# Mutating an antibody Fv against a ribbon-helix-helix antitoxin

The target, a ribbon-helix-helix domain protein annotated as the antitoxin of a toxin-antitoxin system: MEKKIKTGEKEVKMVSIKVTEDFLDKFDLSVRYEAGTVLEFDEERAQDVVGRGLAEYAEPELPQG

The starting antibody Fv: VH: QVQLVQSGAEVKKPGSSVKVSCKASGGTFRDLALSWVRQAPGQGLEWMGWIVVIDGMVNYAQKFQGRVIITADESSNTAYMELNSLKSEDTAVYYCAKNRGKPTGWGLSDGLGILDIWGQGTMVTVSS VL: DIVLTQTPLSLPVSLGDQASISCRSSQSLLYSNGKNYLHWYLQKPGQSPKLLIYKASNRFSGVPDRFSGSGSGTDFTLKISRVEAEDLGVYFCSQTLHPTSVTFGAGTKLELK

The predicted pose of the binder on its target:
């Protein structure tokens, strides 16, 4: 299931990824993403970190109700 | 499996510049992030900066900001460190070293700054 | 910058001794992910440094299990359970909590009595 988040004048498609190796946000080096965490990234960012072996695609987690 | 081989020793005069090379082999060069570390005779280790090869992103230690330039040339699989306005206290062995992990276009390995493979070192002597 | 203070600066040993080297950090190196960004290197005479331990307690590939790292926050220890001749040299701690300002301790020289 794909979430769409509007940012200004563009729609940004969000996909879920699961971090497989800890990594730092390149644009905020104070932020680390821990292995096992499920995150929502835009498609371009997700393809990069998945393609380079830092994450894998995941299904979105369902809200606990 | 990555190996780092550095250029030979240099003798320089105060006020001049030095450019040390670090050739990488045995891996994919653009997958590397490389640090430069120096060691004055009988002294400890001093981090100078790193470069992420894939996009040329650099970060310099504050002490060397404005005097150091770190670059990478993908066509020759070689990184360079240039230190300008040399002084006698710049006499040291200069090492290039591989940062642990594999940076990406949007993420940097958590191993950034952890130096798992080192070049052999390049002695730079600054004397008048 | 984060200052790393190593003690002792010189550690005379006999072969077969247990050795213990301390590194104290001016700031906590523990990130909210539960990991400590403190690392250990050995520089043998005339050689480049080599990574021994990363993130406080992880042995790097090929490092003998007589080397162990421990500690958290500001206080860290490297132990060698039984010193061999090949272990002699200078040990450095290093931190990468802030990878834009990597720092090293001054070193501890492990040398024969």
């Amino acid at each position: 299931m794909e979430k769409k988040i509007k940012t200004g004048e563009k729609e940004v498609k969000m996909v879920s990824i699961k971090v497989t190796e800890d990594f730092l946000d390149k644009f905020d080096l104070s932020v680390r993403y821990e292995a096992g965490t499920v995150l929502e990234f835009d498609e371009e960012r997700a393809q990069d970190v998945v393609g380079r072996g830092l994450a894998e695609y995941a299904e979105p987690e369902l809200p606990q109700g | 499996q990555v190996q780092l081989v550095q250029s030979g020793a240099e003798v320089k005069k105060p006020g001049s510049s030095v450019k040390v090379s670090c050739k990488a082999s045995g891996g994919t060069f653009r997958d590397l992030a490389l640090s430069w570390v120096r060691q004055a005779p009988g002294q400890g280790l001093e981090w100078m900066g790193w470069i992420v090869v894939i996009d040329g992103m650099v970060n310099y230690a504050q002490k060397f900001q404005g005097r150091v330039i770190i670059t990478a040339d993908e066509s020759s699989n070689t990184a360079y460190m240039e230190l300008n306005s040399l002084k006698s206290e710049d006499t040291a062995v200069y090492y290039c070293a591989k940062n642990r992990g594999k940076p990406t276009g949007w993420g940097l390995s958590d191993g950034l700054g952890i130096l798992d493979i080192w070049g052999q070192g390049t002695m730079v002597t600054v004397s008048s | 910058d984060i200052v790393l203070t190593q003690t002792p600066l010189s550690l005379p040993v006999s072969l077969g001794d247990q050795a213990s080297i301390s590194c104290r950090s001016s700031q906590s190196l523990l990130y909210s992910n539960g990991k400590n960004y403190l690392h250990w290197y050995l520089q043998k005479p005339g050689q480049s440094p080599k990574l021994l331990i990363y993130k406080a307690s992880n042995r790097f590939s090929g490092v003998p299990d007589r080397f162990s790292g421990s500690g958290s926050g500001t206080d860290f220890t490297l132990k060698i359970s039984r010193v061999e001749a090949e272990d002699l040299g200078v040990y450095f701690c290093s931190q990468t909590l802030h990878p834009t300002s990597v720092t090293f301790g001054a070193g501890t020289k492990l040398e024969l009595k």

The site combined a strand-and-loop stretch of the target, from D22 to E34, with a helical face bearing D48 and R52. The heavy chain's CDR-H3 loop reached both, while the light chain gathered around target R32. Residues are numbered sequentially along each chain.

All structures and binding outcomes here were predicted by computer, not measured. Each variant was compared with the baseline, the best design up to that point.

## CDR-L3, CDR-H3 and CDR-L1

Light P99, in CDR-L3, rested against target L24. The P99Y mutation was predicted to impair binding. The tyrosine could not be placed with confidence, so the cause is uncertain, though proline may have helped hold the loop's shape.

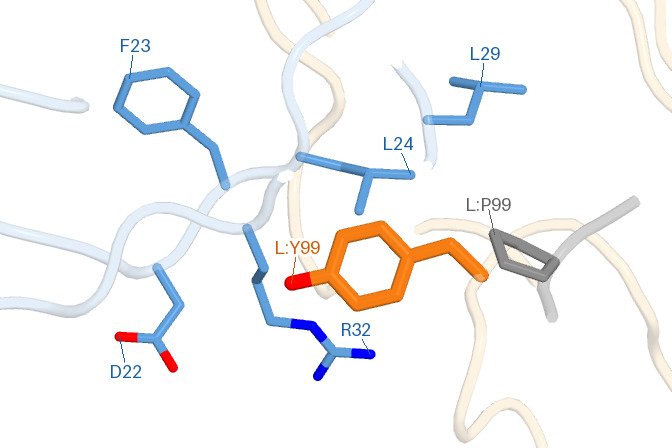
Light P99Y near target L24, L29 and R32, with the old side chain in gray, the new one in orange and target residues in blue. In every panel, a dashed line is a polar contact in that particular model; some don't hold up in repeat predictions, and the text doesn't count them.

Heavy S109Y replaced a CDR-H3 serine that only grazed target D22, F23 and L24. Predicted binding was essentially unchanged, and the baseline stayed. The tyrosine reached target L54, but that added contact apparently brought no net benefit.

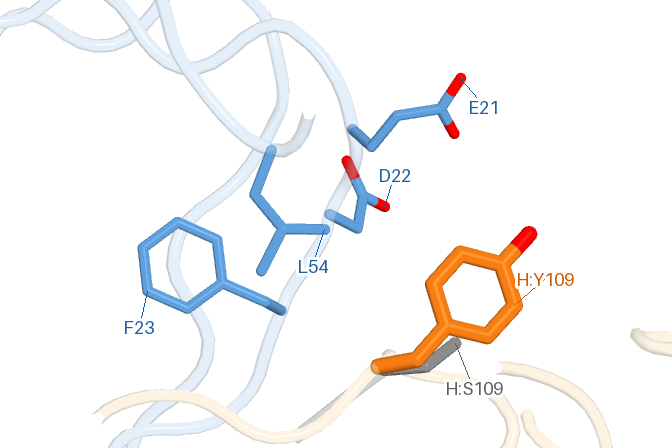
Heavy S109Y with target D22, F23 and L54.

Light Y37, in CDR-L1, both hydrogen-bonded to target R32 and packed against it. Y37K was disfavored by the calculation. The lysine had no reliable modelled position, but a positive charge is plausibly a poor substitute for an aromatic ring beside arginine.

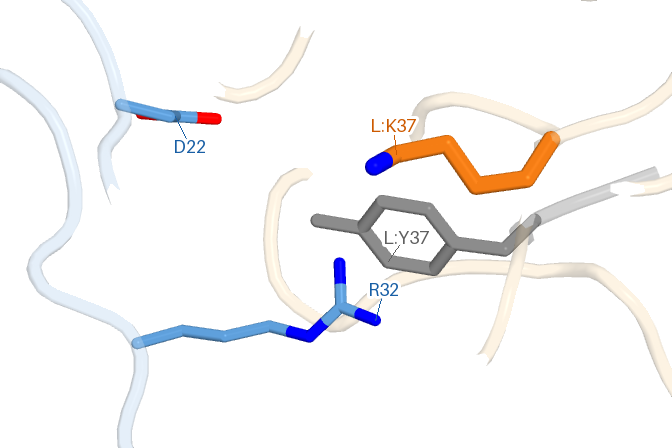
Light Y37K with target D22 and R32.

Heavy W106, in CDR-H3, lay against target F27, R45 and D48, and its backbone hydrogen-bonded to K26 and D48. W106Y was expected to help and became the baseline. Tyrosine kept the packing and the D48 bond, though the K26 bond was absent from this model. It also packed on and hydrogen-bonded to target E44, suggesting that a ring with a polar tip suited this charged helical face.

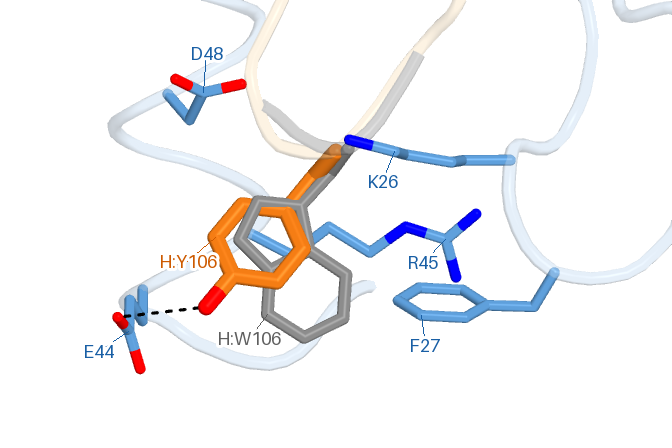
Heavy W106Y among target K26, F27, E44, R45 and D48.

## Beside target L29 and R32

Heavy N59R lengthened a CDR-H2 residue that just brushed target L29. The calculation rated it about level with the baseline, and it was not kept. Arginine made the same glancing contact, evidently finding no partner for its charge.

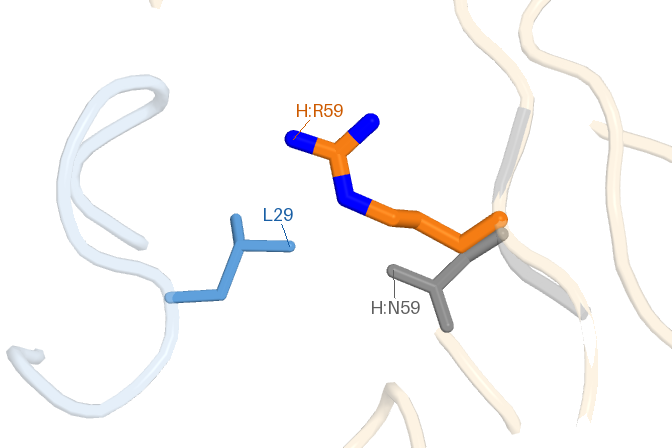
Heavy N59R beside target L29.

Light Y37N put a small, neutral amide in place of the tyrosine that held target R32. This variant was a poorer predicted binder. Asparagine hardly reached R32, and light Y31 lost its hydrogen bond to that residue's backbone. New bonds elsewhere, including light S32 to target E34 and light N33 to target D22, did not compensate. Together with Y37K, this suggested that R32 needed the tyrosine's reach and flat face.

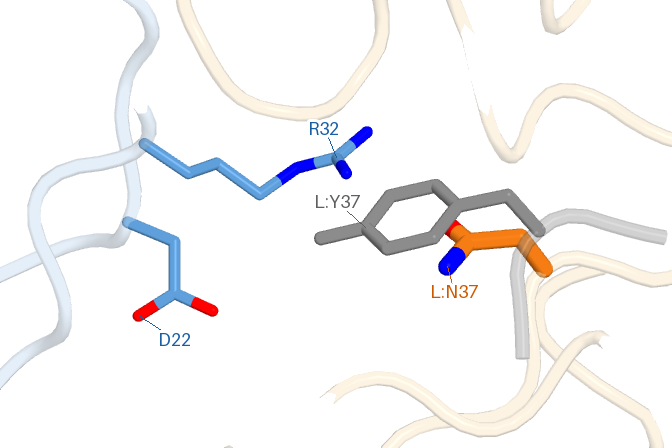
Light Y37N with target D22 and R32.

## Along CDR-H3 and its light chain neighbors

Heavy T104 hydrogen-bonded to target D48 and packed against R52 and L54. T104S, which removes a methyl group, was predicted to improve binding and was carried forward with W106Y. Serine kept the D48 bond and R52 contact but no longer touched L54. Its backbone also took over a hydrogen bond to target K26 from heavy G105. The smaller residue may have let the loop settle more comfortably while preserving the hydroxyl.

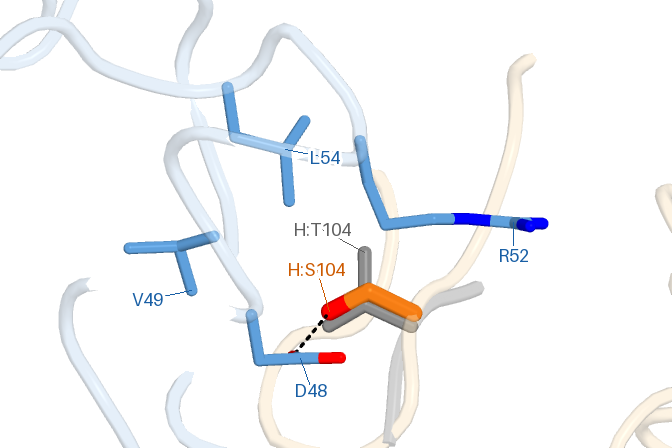
Heavy T104S with target D48, V49, R52 and L54.

Heavy D110 formed a salt bridge with target R32, but also packed against the like-charged D22, to which it was bonded backbone to backbone. D110S was expected to hurt. Serine kept the D22 contacts and removed the repulsion, but gave up the salt bridge. That bridge probably outweighed both the repulsion and the contacts gained elsewhere, such as heavy I54 on target R52.

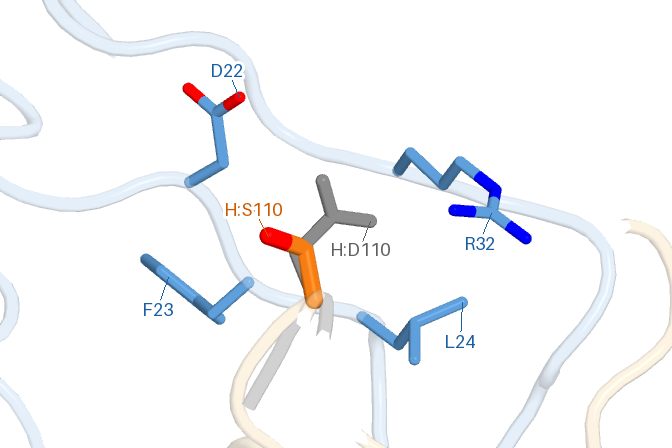
Heavy D110S with target D22, L24 and R32.

Light Y31, in CDR-L1, packed on target R32 and hydrogen-bonded to the backbone of S30 and R32. Y31F left predicted binding about where it was and was not adopted. Phenylalanine retained the packing without the hydrogen bonds, implying that the hydroxyl contributed little here.

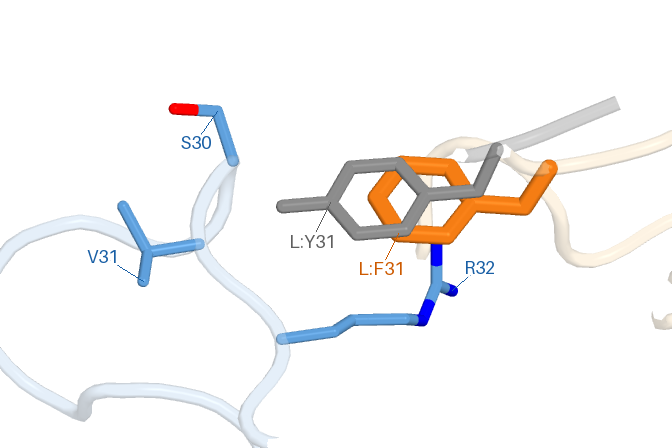
Light Y31F beside target S30, V31 and R32.

Heavy G107 sat in light contact with target F23, L24, K26, D48, V49 and L54. G107F made no appreciable difference to the prediction, so glycine stayed. The ring packed extensively, on target F23, L24, Y33, F41, R45 and V49. However, heavy Y106 lost target F27, light P99 lost L24, and light T100 lost L29. The bulk may have displaced as much useful contact as it added.

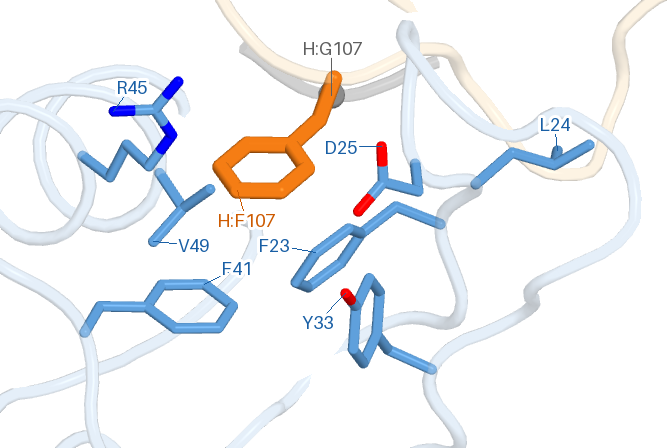
Heavy G107F among target F23, L24, Y33, F41, R45 and V49.

Heavy G107A added only a methyl group at the same loosely contacting glycine. It was favored by the calculation and joined W106Y and T104S in the baseline. Alanine packed on target F23, while heavy L108 and L112 gained contact with target L24. A methyl probably filled a small hydrophobic space without crowding its neighbors, and may also have steadied the loop.

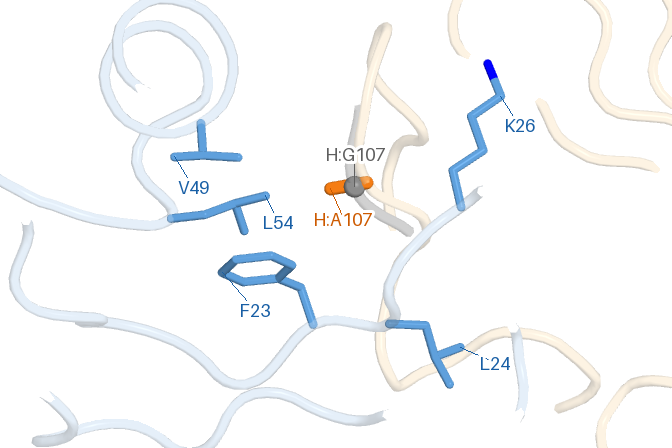
Heavy G107A with target F23, L24 and V49.

## The helical face

Heavy D31, in CDR-H1, formed a salt bridge with target R52. D31W gave a poorer predicted binder. Tryptophan packed against the arginine, but this apparently could not replace the charge pairing. Heavy Y106 also lost its backbone bond to target K26, which had reappeared in the baseline, and heavy L108 and L112 came away from target L24.

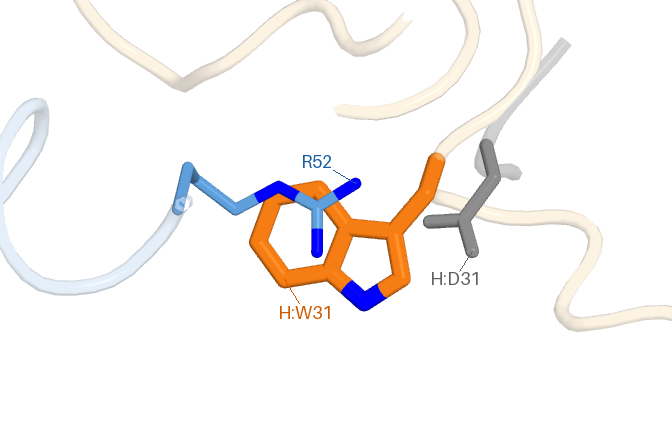
Heavy D31W beside target R52.

Heavy Y106W restored the original tryptophan where tyrosine packed on target F27, E44, R45 and D48 and hydrogen-bonded to E44. The reversal was predicted to impair binding. Tryptophan kept the packing and backbone bonds but lacked the E44 hydrogen bond, and heavy L112 lost target L24. This supported the idea that the tyrosine's hydroxyl mattered more than a larger ring.

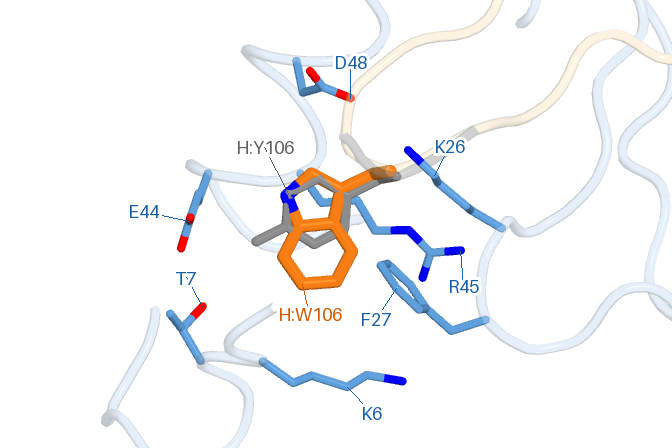
Heavy Y106W with target K26, F27, E44, R45 and D48.

## The stretch from target L24 to E34

Heavy L108 was bonded backbone to backbone with target L24, and its side chain lay against L24, K26 and L29. L108Y was disfavored by the calculation. Tyrosine preserved those contacts, but heavy M57 lost its packing on target K26, and heavy S104 and G105 lost backbone bonds to target K26 and D48, respectively. The larger ring seems to have disturbed its surroundings.

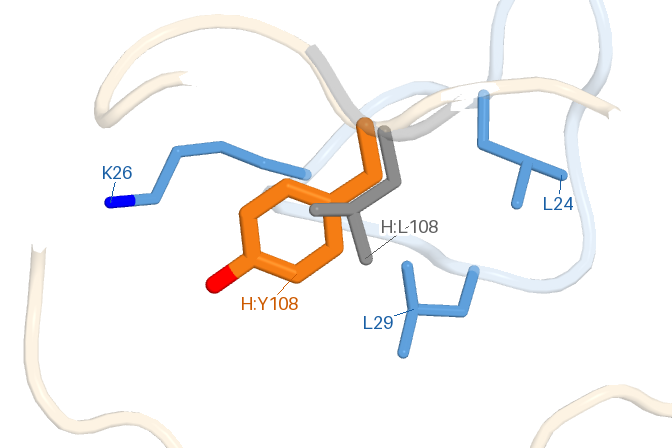
Heavy L108Y with target L24, K26 and L29.

Heavy L108I exchanged the same leucine, nestled against target L24, K26 and L29, for its isomer. This was expected to hurt binding. The backbone bond survived, but the side-chain packing vanished, as did the contact of heavy L112 with target L24. Isoleucine branches closer to the backbone, so the position probably depended on leucine's shape as well as its hydrophobicity.

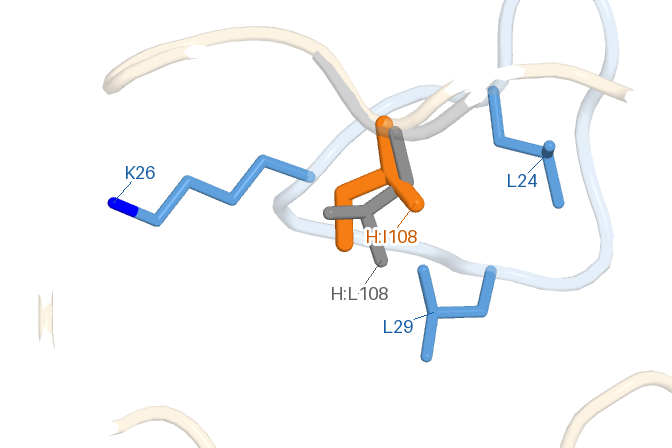
Heavy L108I with target L24, K26 and L29.

Light S32, in CDR-L1, had no consistent contact with the target. S32Y was a poorer predicted binder than the baseline. Tyrosine made no lasting contact either. Heavy L108 and L112 lost their packing on target L24, but the contacts do not explain how this mutation would cause that.

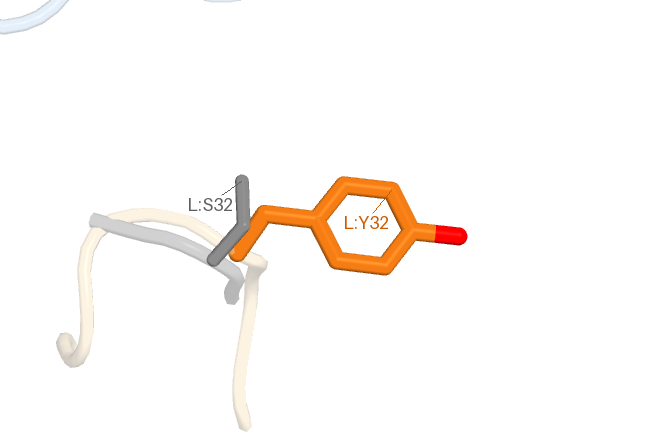
Light S32Y, with no target residue near enough to be drawn.

Heavy D55, in CDR-H2, made a salt bridge with target K26. D55F was predicted to impair binding severely. Phenylalanine packed on the lysine but could not balance its charge, and heavy S104 and Y106 both lost their backbone bonds to it. The aspartate may therefore have anchored K26 in a position that also served CDR-H3.

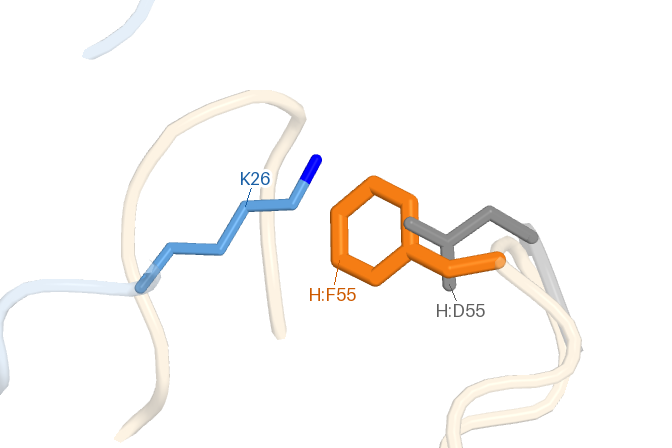
Heavy D55F beside target K26.

## Between target F27 and E44

Heavy Y106F removed the hydroxyl from the tyrosine that lay on target F27 and the helix and hydrogen-bonded to E44. The mutation was expected to hurt. Phenylalanine kept the ring's packing but lost the E44 bond and the backbone bond to K26, while heavy L108 and L112 lost target L24. Since tryptophan also fell short of tyrosine, the E44 hydrogen bond was the likeliest common explanation.

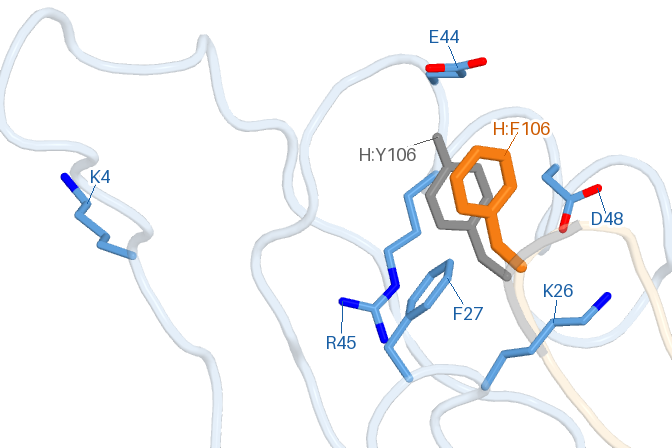
Heavy Y106F with target K26, F27, E44, R45 and D48.

## What the target asks of a binder

The best design carried heavy T104S, W106Y and G107A, all in CDR-H3. It was a far better predicted binder than the starting Fv, although its modelled interface was only moderately confident.

Its sequence: VH: QVQLVQSGAEVKKPGSSVKVSCKASGGTFRDLALSWVRQAPGQGLEWMGWIVVIDGMVNYAQKFQGRVIITADESSNTAYMELNSLKSEDTAVYYCAKNRGKPSGYALSDGLGILDIWGQGTMVTVSS VL: DIVLTQTPLSLPVSLGDQASISCRSSQSLLYSNGKNYLHWYLQKPGQSPKLLIYKASNRFSGVPDRFSGSGSGTDFTLKISRVEAEDLGVYFCSQTLHPTSVTFGAGTKLELK

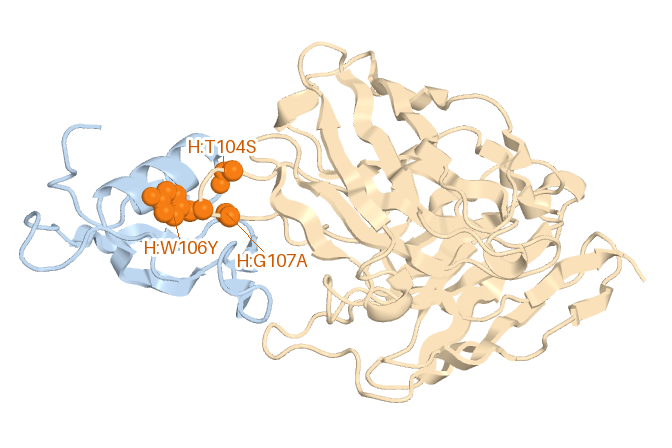
The final complex, with the target in pale blue, the Fv in pale orange and side chains that differ from the start as orange spheres.

The predictions favored acidic partners for the target's basic residues: heavy D55 for K26 above all, with heavy D31 for R52 and heavy D110 for R32. Around target R32, they also favored tyrosine at light 37, while either tyrosine or phenylalanine served at light 31.

In CDR-H3, they favored a precise fit: serine at heavy 104 to bond with target D48, tyrosine at 106 to reach E44, alanine at 107 against F23, and leucine at 108 across L24, K26 and L29. Proline at light 99, beside target L24, was preferred to tyrosine.

The changes to avoid, by these predictions, were giving up a salt bridge, dropping the hydroxyl at heavy 106 and reshaping heavy 108. Added bulk brought no predicted gain at heavy 59 or 109 and was disfavored at light 32, and at heavy 107 a single methyl did better than a whole ring.